The site on this HTH luxR-type domain-containing protein from Marinomonas posed a mixed chemical problem. One helical stretch displayed greasy side chains, among them Phe92, Ile95 and Phe99, while another region set Leu36 and Phe39 beside charged lysines. A partner had to cover hydrocarbon without stranding polar groups.

The target sequence: MKKIHAIIIERGPLSPKEAAVLRYLCEGYLQKQIALKLFRSQSTVGKHIESISRKLDSHCAAEIVSMSVAMGLVKVEIREQTNTPIKALLIFLIINMLFIQTDGRRPPRPIRTVRISRTIRTQRES

The starting design, a 67-residue minibinder that met the site with two helices: SRRDAILRIMYILFRMYMRTKRAIKRRYPDPDSKIGIMLLETSAEAYEDIDDFLIELVDEVDAEAAQ

Folding the sequences together gives this model.
């Protein structure tokens, strides 16, 4: 089964969150599915799509995708999907196990807390 | 609920994937490392296949709830 894979080349006028939404739009995901992938509400994703539309002078998702590729913000390629869900899970767990031991240290957390208040949403972009 | 359980699993897998990605980059910091590139790509492809499968399950649950 073939899948579209998108790579952000340059954010241009887009914020990091908008770039993450753009990447998933270019990969063919629906707004609902993008919300699931980013762990956000559909309305939040909708606001990002609206902002992308204004910044790229585009009027629908198809035009957003076309414009972003034409402007050089995104590169798309076709990737073959060869893993069943069970095979993918096994591969993922094996790789996870290989690296889990390297994090055996737990440094003490400062009592005056350094709070990381960023959302999970930005982690999927990198 | 089933929907919530699937979402929790998606979040757990996302966190595991992010830790694994960071650990691979620490072990193979050279961006041109052949082994590092292979591990990053294999891990990403596996994670994306699982994530897409779980999204399909959420869509199924939502469709059943709409009936």
């Amino acid at each position: 089964m073939k899948k579209i894979h998108a790579i952000i080349i340059e954010r241009g006028p887009l914020s990091p969150k908008e770039a993450a939404v753009l990447r998933y739009l270019c990969e063919g995901y629906l707004q609902k599915q993008i919300a699931l992938k980013l762990f956000r509400s559909q309305s939040t994703v909708g606001k990002h799509i609206e902002s992308i539309s204004r910044k790229l002078d585009s009027h629908c998702a198809a035009e957003i995708v076309s414009m972003s590729v034409a402007m050089g913000l995104v590169k798309v390629e076709i990737r073959e999907q060869t893993n069943t869900p069970i095979k993918a899970l096994l591969i993922f767990l094996i790789i996870n196990m290989l690296f889990i031991q390297t994090d055996g240290r737990r440094p003490p957390r400062p009592i005056r807390t350094v709070r990381i208040s960023r959302t999970i949403r930005t982690q999927r972009e990198s | 609920s089933r929907r919530d359980a699937i979402l929790r699993i998606m979040y757990i897998l996302f966190r595991m994937y992010m830790r694994t990605k960071r650990a691979i980059k620490r072990r193979y910091p050279d961006p041109d490392s052949k082994i590092g590139i292979m591990l990053l790509e294999t891990s990403a492809e596996a994670y994306e296949d699982i994530d897409d499968f779980l999204i399909e399950l959420v869509d199924e649950v939502d469709a059943e709830a709409a009936q």

Every structure and binding effect described here was computed, not measured.

## Candidate 1: three aromatics

The first candidate combined p.Arg3Tyr, p.Tyr11Phe and p.Phe53Trp. Binder Arg3 had grazed target Leu36, Tyr11 had rested on target Phe39 and Ile120, and Phe53 on target Pro85. With these mutations, predicted binding got worse. Phe11 lost target Ile120 and the other rings found no new partners, though no single cause stood out. The starting design remained the current lead.

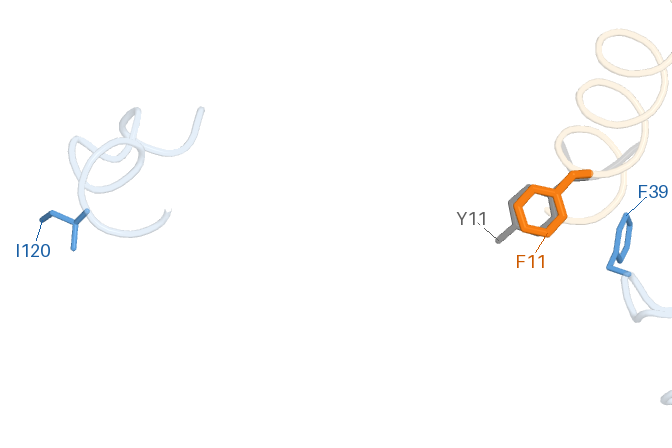
Mutation p.Tyr11Phe beside target Phe39 and Ile120, with the old side chain gray, the new one orange and target residues blue. Throughout, dashed lines are the polar contacts of just the one model drawn; the text goes by what most predictions agree on, which may be fewer bonds.

## Candidate 2: positions 49 and 55

Next came p.Asp49Ala and p.Ile55Val. Binder Asp49 had formed a salt bridge with target Lys3, a hydrogen bond to Asn83 and a contact with Gln81; Ile55 had leaned on target Gln33, Leu36 and Lys37. By the model's reckoning, this was a stronger binder, and it became the current lead. Ala49 kept only glancing contacts, Val55 retained all three partners, and binder Asp62 settled against target Lys32 as the pose shifted. Smaller side chains may have allowed better seating.

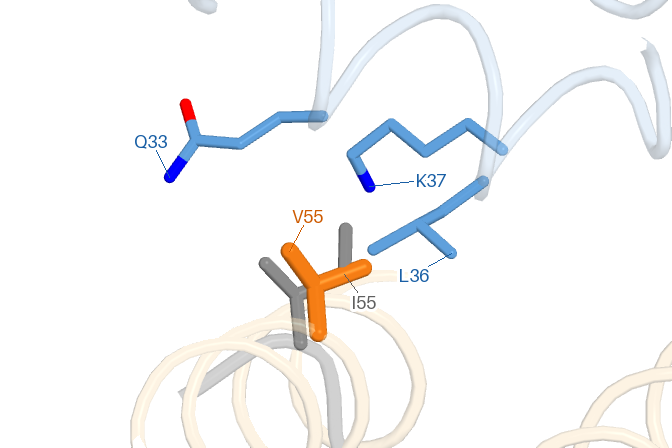
Mutation p.Ile55Val with target Gln33, Leu36 and Lys37.

## Candidate 3: positions 13 and 51

Mutations p.Leu13Lys and p.Asp51Gly replaced a leucine lying against target Phe92 and an aspartate paired with target Lys37. This binder was predicted to underperform the current lead badly. It could not be placed with confidence. Charge in a greasy contact, a lost ion pair and a helix-loosening glycine were all plausible causes.

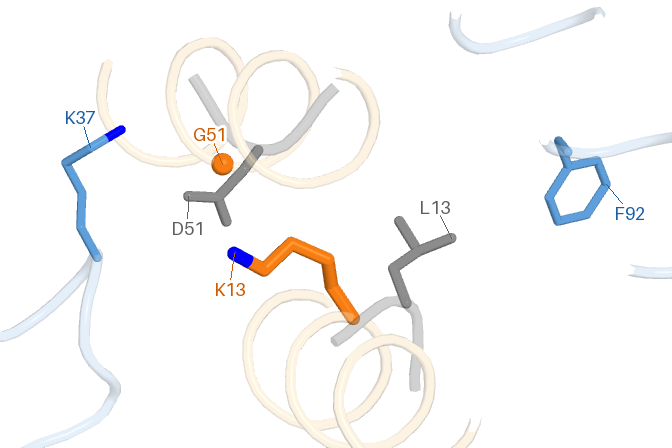
Mutations p.Asp51Gly and p.Leu13Lys with target Lys37 and Phe92.

## Candidate 4: three charged positions

This candidate carried p.Arg27Glu, p.Asp52Glu and p.Asp59Ala. Binder Arg27 had lain on target Phe99. Asp52 had bridged target Lys3 and Lys37 while hydrogen-bonding to Tyr29, and Asp59 had engaged target Lys32 and Gln33. Put simply, the modelled binder stuck far less tightly. Glu27 reached target Phe99 and Thr102, but Glu52 kept only target Lys3, and Ala59 held nothing steadily. Dismantling these polar links probably caused the decline.

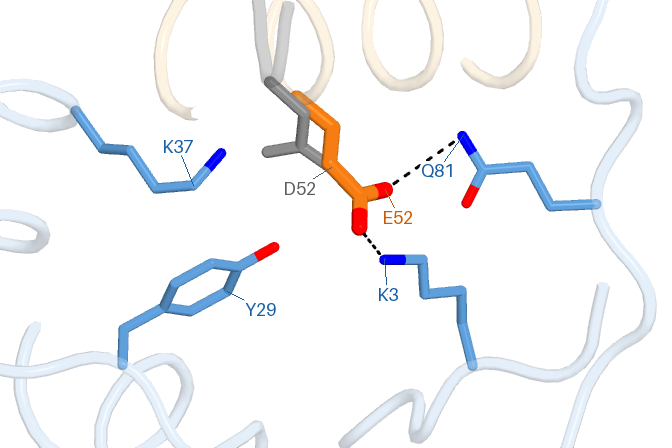
Mutation p.Asp52Glu with target Lys3, Tyr29, Lys37 and Gln81.

## Candidate 5: positions 17, 51 and 52

Mutations p.Tyr17Phe, p.Asp51Glu and p.Asp52Arg altered a ring touching target Phe92 and both aspartates paired with target Lys37. For this trio, predicted binding worsened. Binder Phe17 and Glu51 kept their partners, whereas Arg52 traded its network for a hydrogen bond to target Gln81 and sat near target Lys3. Repulsion between those like charges was a likely cost.

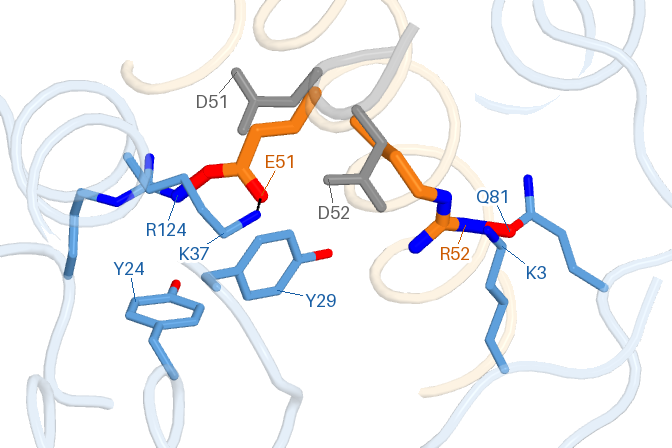
Mutations p.Asp52Arg and p.Asp51Glu with target residues including Lys3, Tyr29, Lys37 and Gln81.

## Candidate 6: positions 17, 43 and 55

Here p.Tyr17Glu and p.Ser43Ala changed residues touching target Phe92 and Ile95, respectively, while p.Val55Ile restored the original side chain beside target Gln33, Leu36 and Lys37. The model judged this a much weaker binder. Ile55 kept those partners, but Glu17 and Ala43 had no stable ones. The pose moved, and binder Leu13, Thr20 and Ala23 lost interactions along the greasy target helix, which may have been a poor neighbor for a carboxylate.

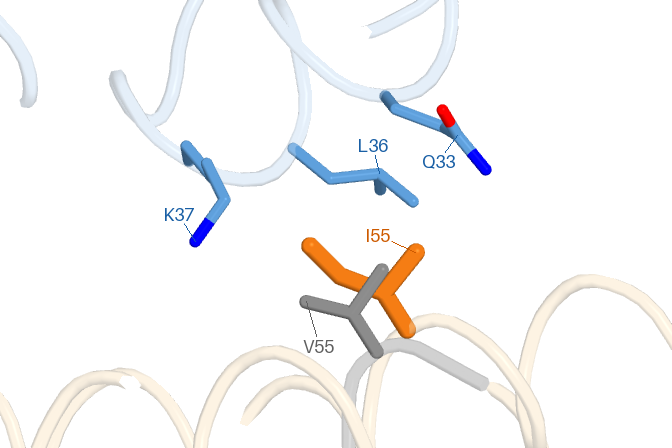
Mutation p.Val55Ile with target Gln33, Leu36 and Lys37.

## Candidate 7: positions 13, 19 and 39

Mutations p.Leu13Gln, p.Arg19Gln and p.Leu39Pro replaced leucines on target Phe92 and Phe99 and an arginine paired with target Asp103. The resulting binder fell far short of the current lead in the prediction. No reliable pose emerged. Proline may have disrupted the second helix, although the lost nonpolar contact or salt bridge could also have mattered.

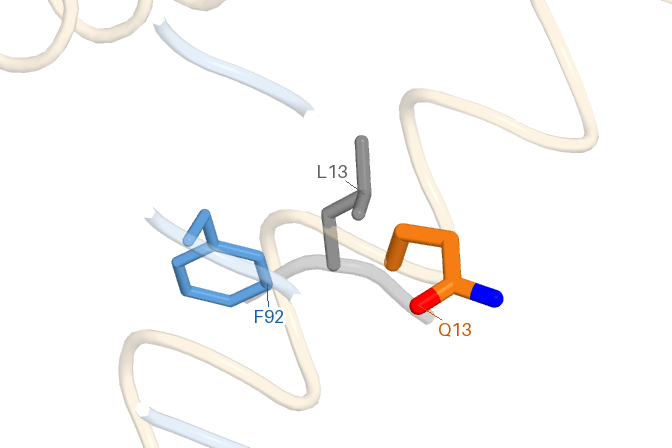
Mutation p.Leu13Gln beside target Phe92, with the variant overlaid on the earlier design's pose.

## Candidate 8: positions 23 and 42

The pair p.Ala23Pro and p.Thr42Ala changed residues resting on target Phe99 and Ile95, respectively. In short, the binder was expected to hold much less tightly. Its placement was again uncertain. Proline lacks the amide hydrogen needed for helical hydrogen bonding, making it the likelier culprit, though neither mutation was tried alone.

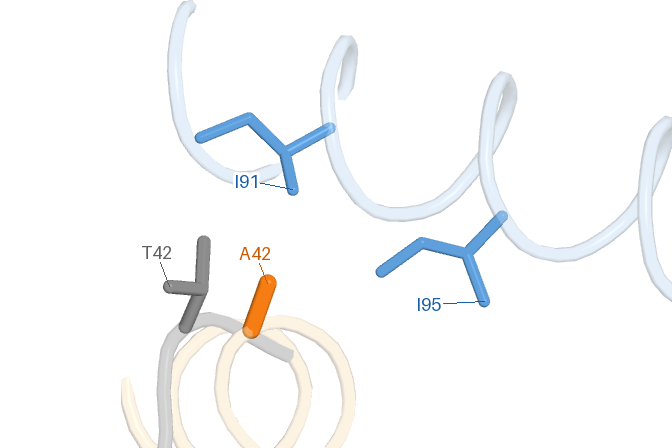
Mutation p.Thr42Ala with target Ile91 and Ile95.

## Candidate 9: two tyrosines

Mutations p.Tyr11Val and p.Tyr47Thr removed rings from target Phe39 and Phe92, respectively. Here, predicted binding stayed about where it was. Val11 still reached its partner, Thr47 only brushed its own, and binder Tyr17 slipped off target Phe92. A new salt bridge between binder Glu48 and target Lys3 may have compensated.

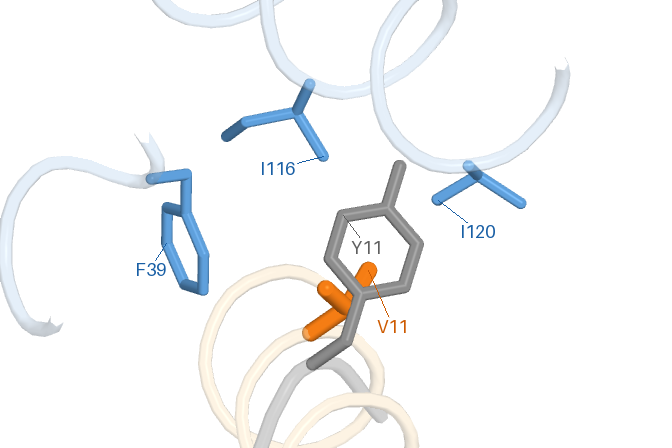
Mutation p.Tyr11Val with target Phe39, Ile116 and Ile120.

## Candidate 10: along the first helix

This candidate joined p.Arg3Tyr, p.Leu13Met and p.Phe14His, at positions that had skimmed target Leu36 and pressed on target Phe92 and Phe39, respectively. By the model's estimate, it was about as good as the current lead. Each replacement kept its contact, although binder Met10 left target Phe39. Methionine plausibly preserved leucine's greasy character, and histidine still offered a flat ring.

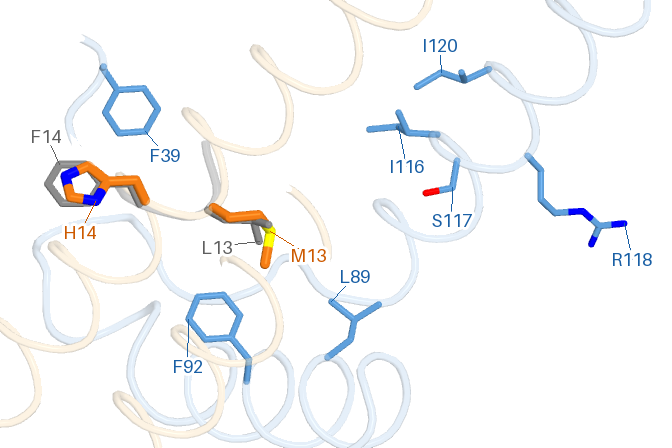
Mutations p.Phe14His and p.Leu13Met with target residues including Phe39, Leu89 and Phe92.

## Candidate 11: positions 7 and 59

Next were p.Leu7Tyr and p.Asp59Glu. Binder Leu7 had scarcely reached target Leu36 and Phe39; Asp59 had paired with target Lys32 and hydrogen-bonded to Gln33. This binder was predicted to outbind the current lead and replaced it. Tyr7 now lay against both nonpolar residues, while Glu59 gave up the salt bridge but kept the hydrogen bond and nestled against target Gln33. Fuller surface coverage, from either mutation, probably explained the gain.

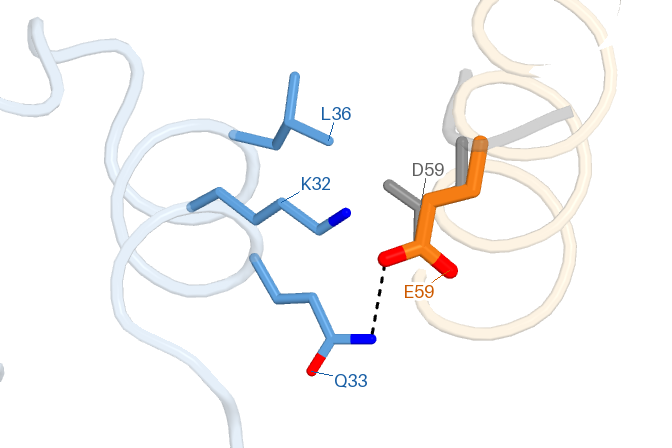
Mutation p.Asp59Glu with target Lys32, Gln33 and Leu36.

## Candidate 12: positions 14 and 20

Mutation p.Phe14His, opposite target Phe39, returned with p.Thr20Ala. Binder Thr20 had touched target Ile95 and hydrogen-bonded to Asn96. Simply put, the modelled binder stuck about as before. His14 kept its contact, while Ala20 merely grazed target Asn96. The hydrogen bond seemed dispensable, perhaps because water could replace it.

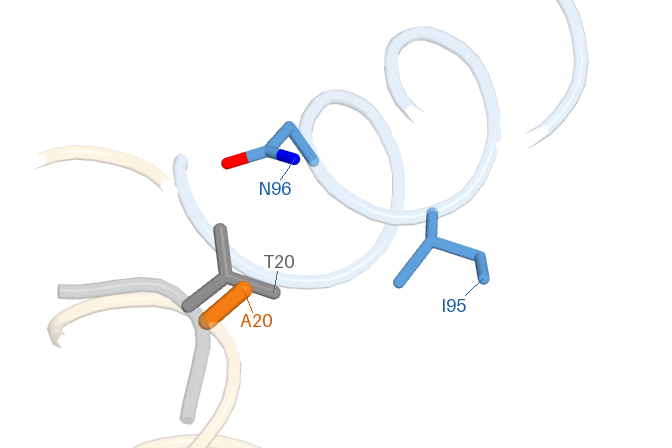
Mutation p.Thr20Ala with target Ile95 and Asn96.

## Candidate 13: positions 49 and 58

Mutations p.Ala49Asn and p.Val58Trp enlarged an alanine lightly touching target Gln81, Asn83 and Ala88 and a valine on target Leu36. With this pair, computed binding hardly moved. Asn49 met target Gln81 and Ala88 and hydrogen-bonded to the backbone of Asn83, while Trp58 added target Lys32. The extra contacts did not explain the flat result.

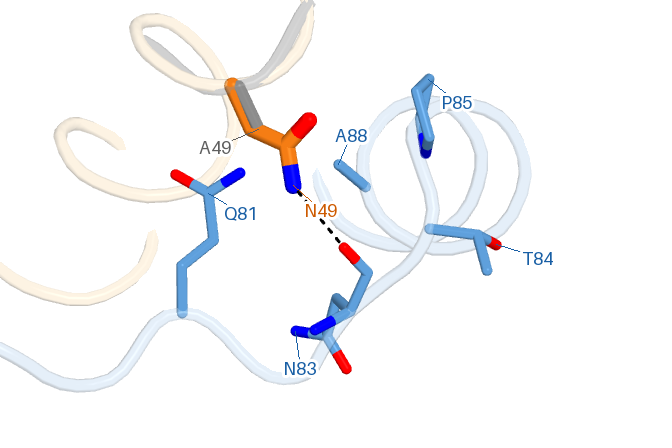
Mutation p.Ala49Asn with target Gln81, Asn83, Thr84, Pro85 and Ala88.

## Candidate 14: positions 27 and 58

The pair p.Arg27Phe and p.Val58Ile changed residues lying on target Phe99 and Leu36, respectively. The model rated this variant roughly equal to the current lead. Both contacts survived, and Phe27 also reached target Thr102. The original side chains may already have covered the useful surface.

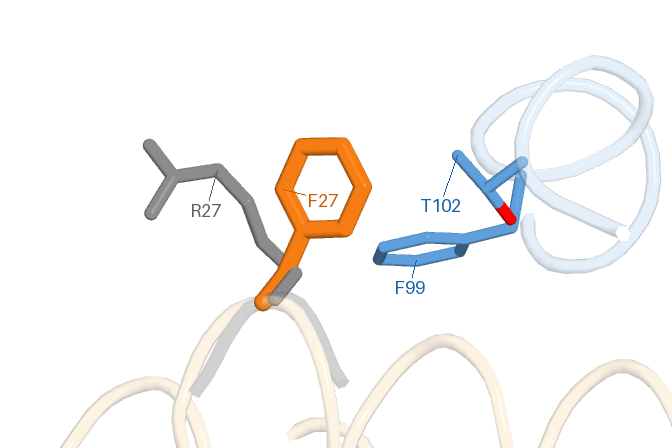
Mutation p.Arg27Phe with target Phe99 and Thr102.

## Candidate 15: positions 11, 14 and 20

Here p.Tyr11Arg joined p.Phe14His and p.Thr20Ala, replacing both rings on target Phe39 and the threonine beside target Ile95 and Asn96. This binder approximately matched the current lead in the prediction. Arg11 and His14 both stayed on target Phe39, while Ala20 made only faint contacts. Arginine's long hydrocarbon stem could plausibly stand in for a ring.

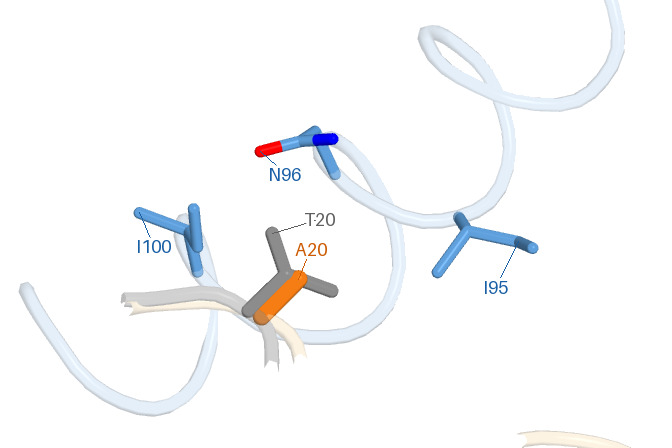
Mutation p.Thr20Ala with target Ile95, Asn96 and Ile100.

## Candidate 16: positions 17 and 53

Mutations p.Tyr17Leu and p.Phe53Arg replaced aromatics on target Phe92 and Pro85, respectively. In plain terms, the expected grip was much the same. Both replacements held those contacts, suggesting that neither position required a ring. Binder Glu45 gained a salt bridge to target Arg79, while binder Ser43 lost target Ile95.

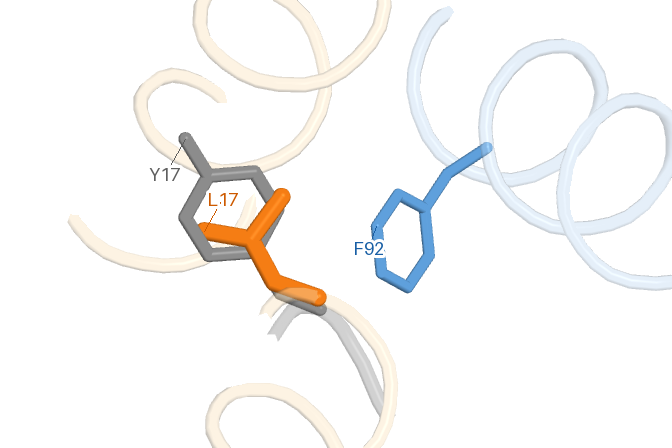
Mutation p.Tyr17Leu with target Phe92.

## Candidate 17: positions 11, 14 and 43

Mutations p.Tyr11Arg and p.Phe14His, both facing target Phe39, were combined with p.Ser43Leu, where serine had touched target Ile95. With these three, predicted binding improved, and all were carried forward. Arg11 and His14 kept their partner, Leu43 spanned target Phe92 and Ile95, and binder Thr20 drew against target Asn96. Since the first two mutations had brought no gain in candidate 15, leucine filling a greasy gap was the likeliest explanation, though it was never tried alone.

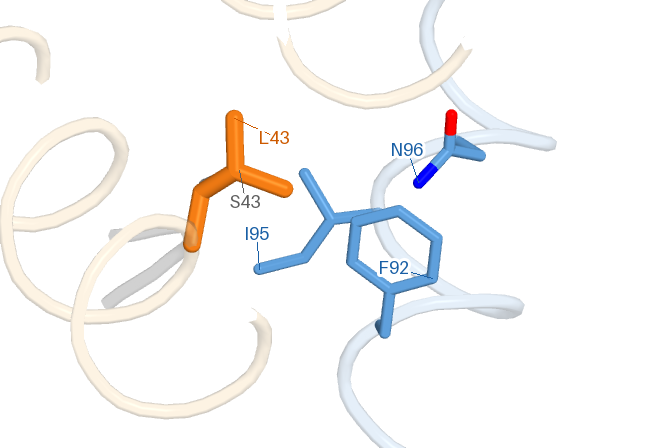
Mutation p.Ser43Leu with target Phe92, Ile95 and Asn96.

## What the predictions favored

Candidate 17 was the best design overall, with a confidently modelled interface and far better predicted binding than the start. It carried p.Leu7Tyr, p.Tyr11Arg, p.Phe14His, p.Ser43Leu, p.Asp49Ala, p.Ile55Val and p.Asp59Glu.

Its sequence: SRRDAIYRIMRILHRMYMRTKRAIKRRYPDPDSKIGIMLLETLAEAYEAIDDFLVELVEEVDAEAAQ

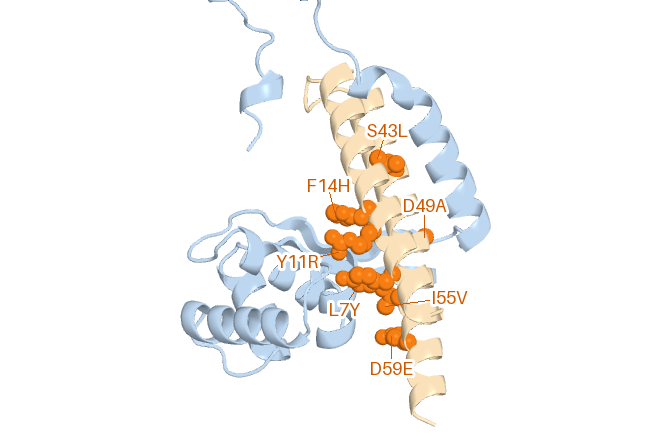
The final complex, with the target pale blue, the binder pale orange and side chains that differ from the start as orange spheres.

The predictions favored nonpolar cover for target Phe92, Ile95 and Phe99: leucine or methionine at binder position 13, tyrosine or leucine at 17, and leucine at 43, supported by Ala23, Leu39, Ala46 and Ile50. Around target Gln33, Leu36 and Phe39, they favored binder Tyr7, Val55 and Glu59, while positions 11, 14 and 58 accepted varied side chains. Target Lys3, Tyr29 and Lys37 appeared best served by binder Asp52, with an acidic neighbor at 51.

With the caution that mutations always came in groups, the predictions argued against prolines within the helices, charged or polar replacements at binder positions 13 and 17, and lengthening Asp52 or reversing its charge.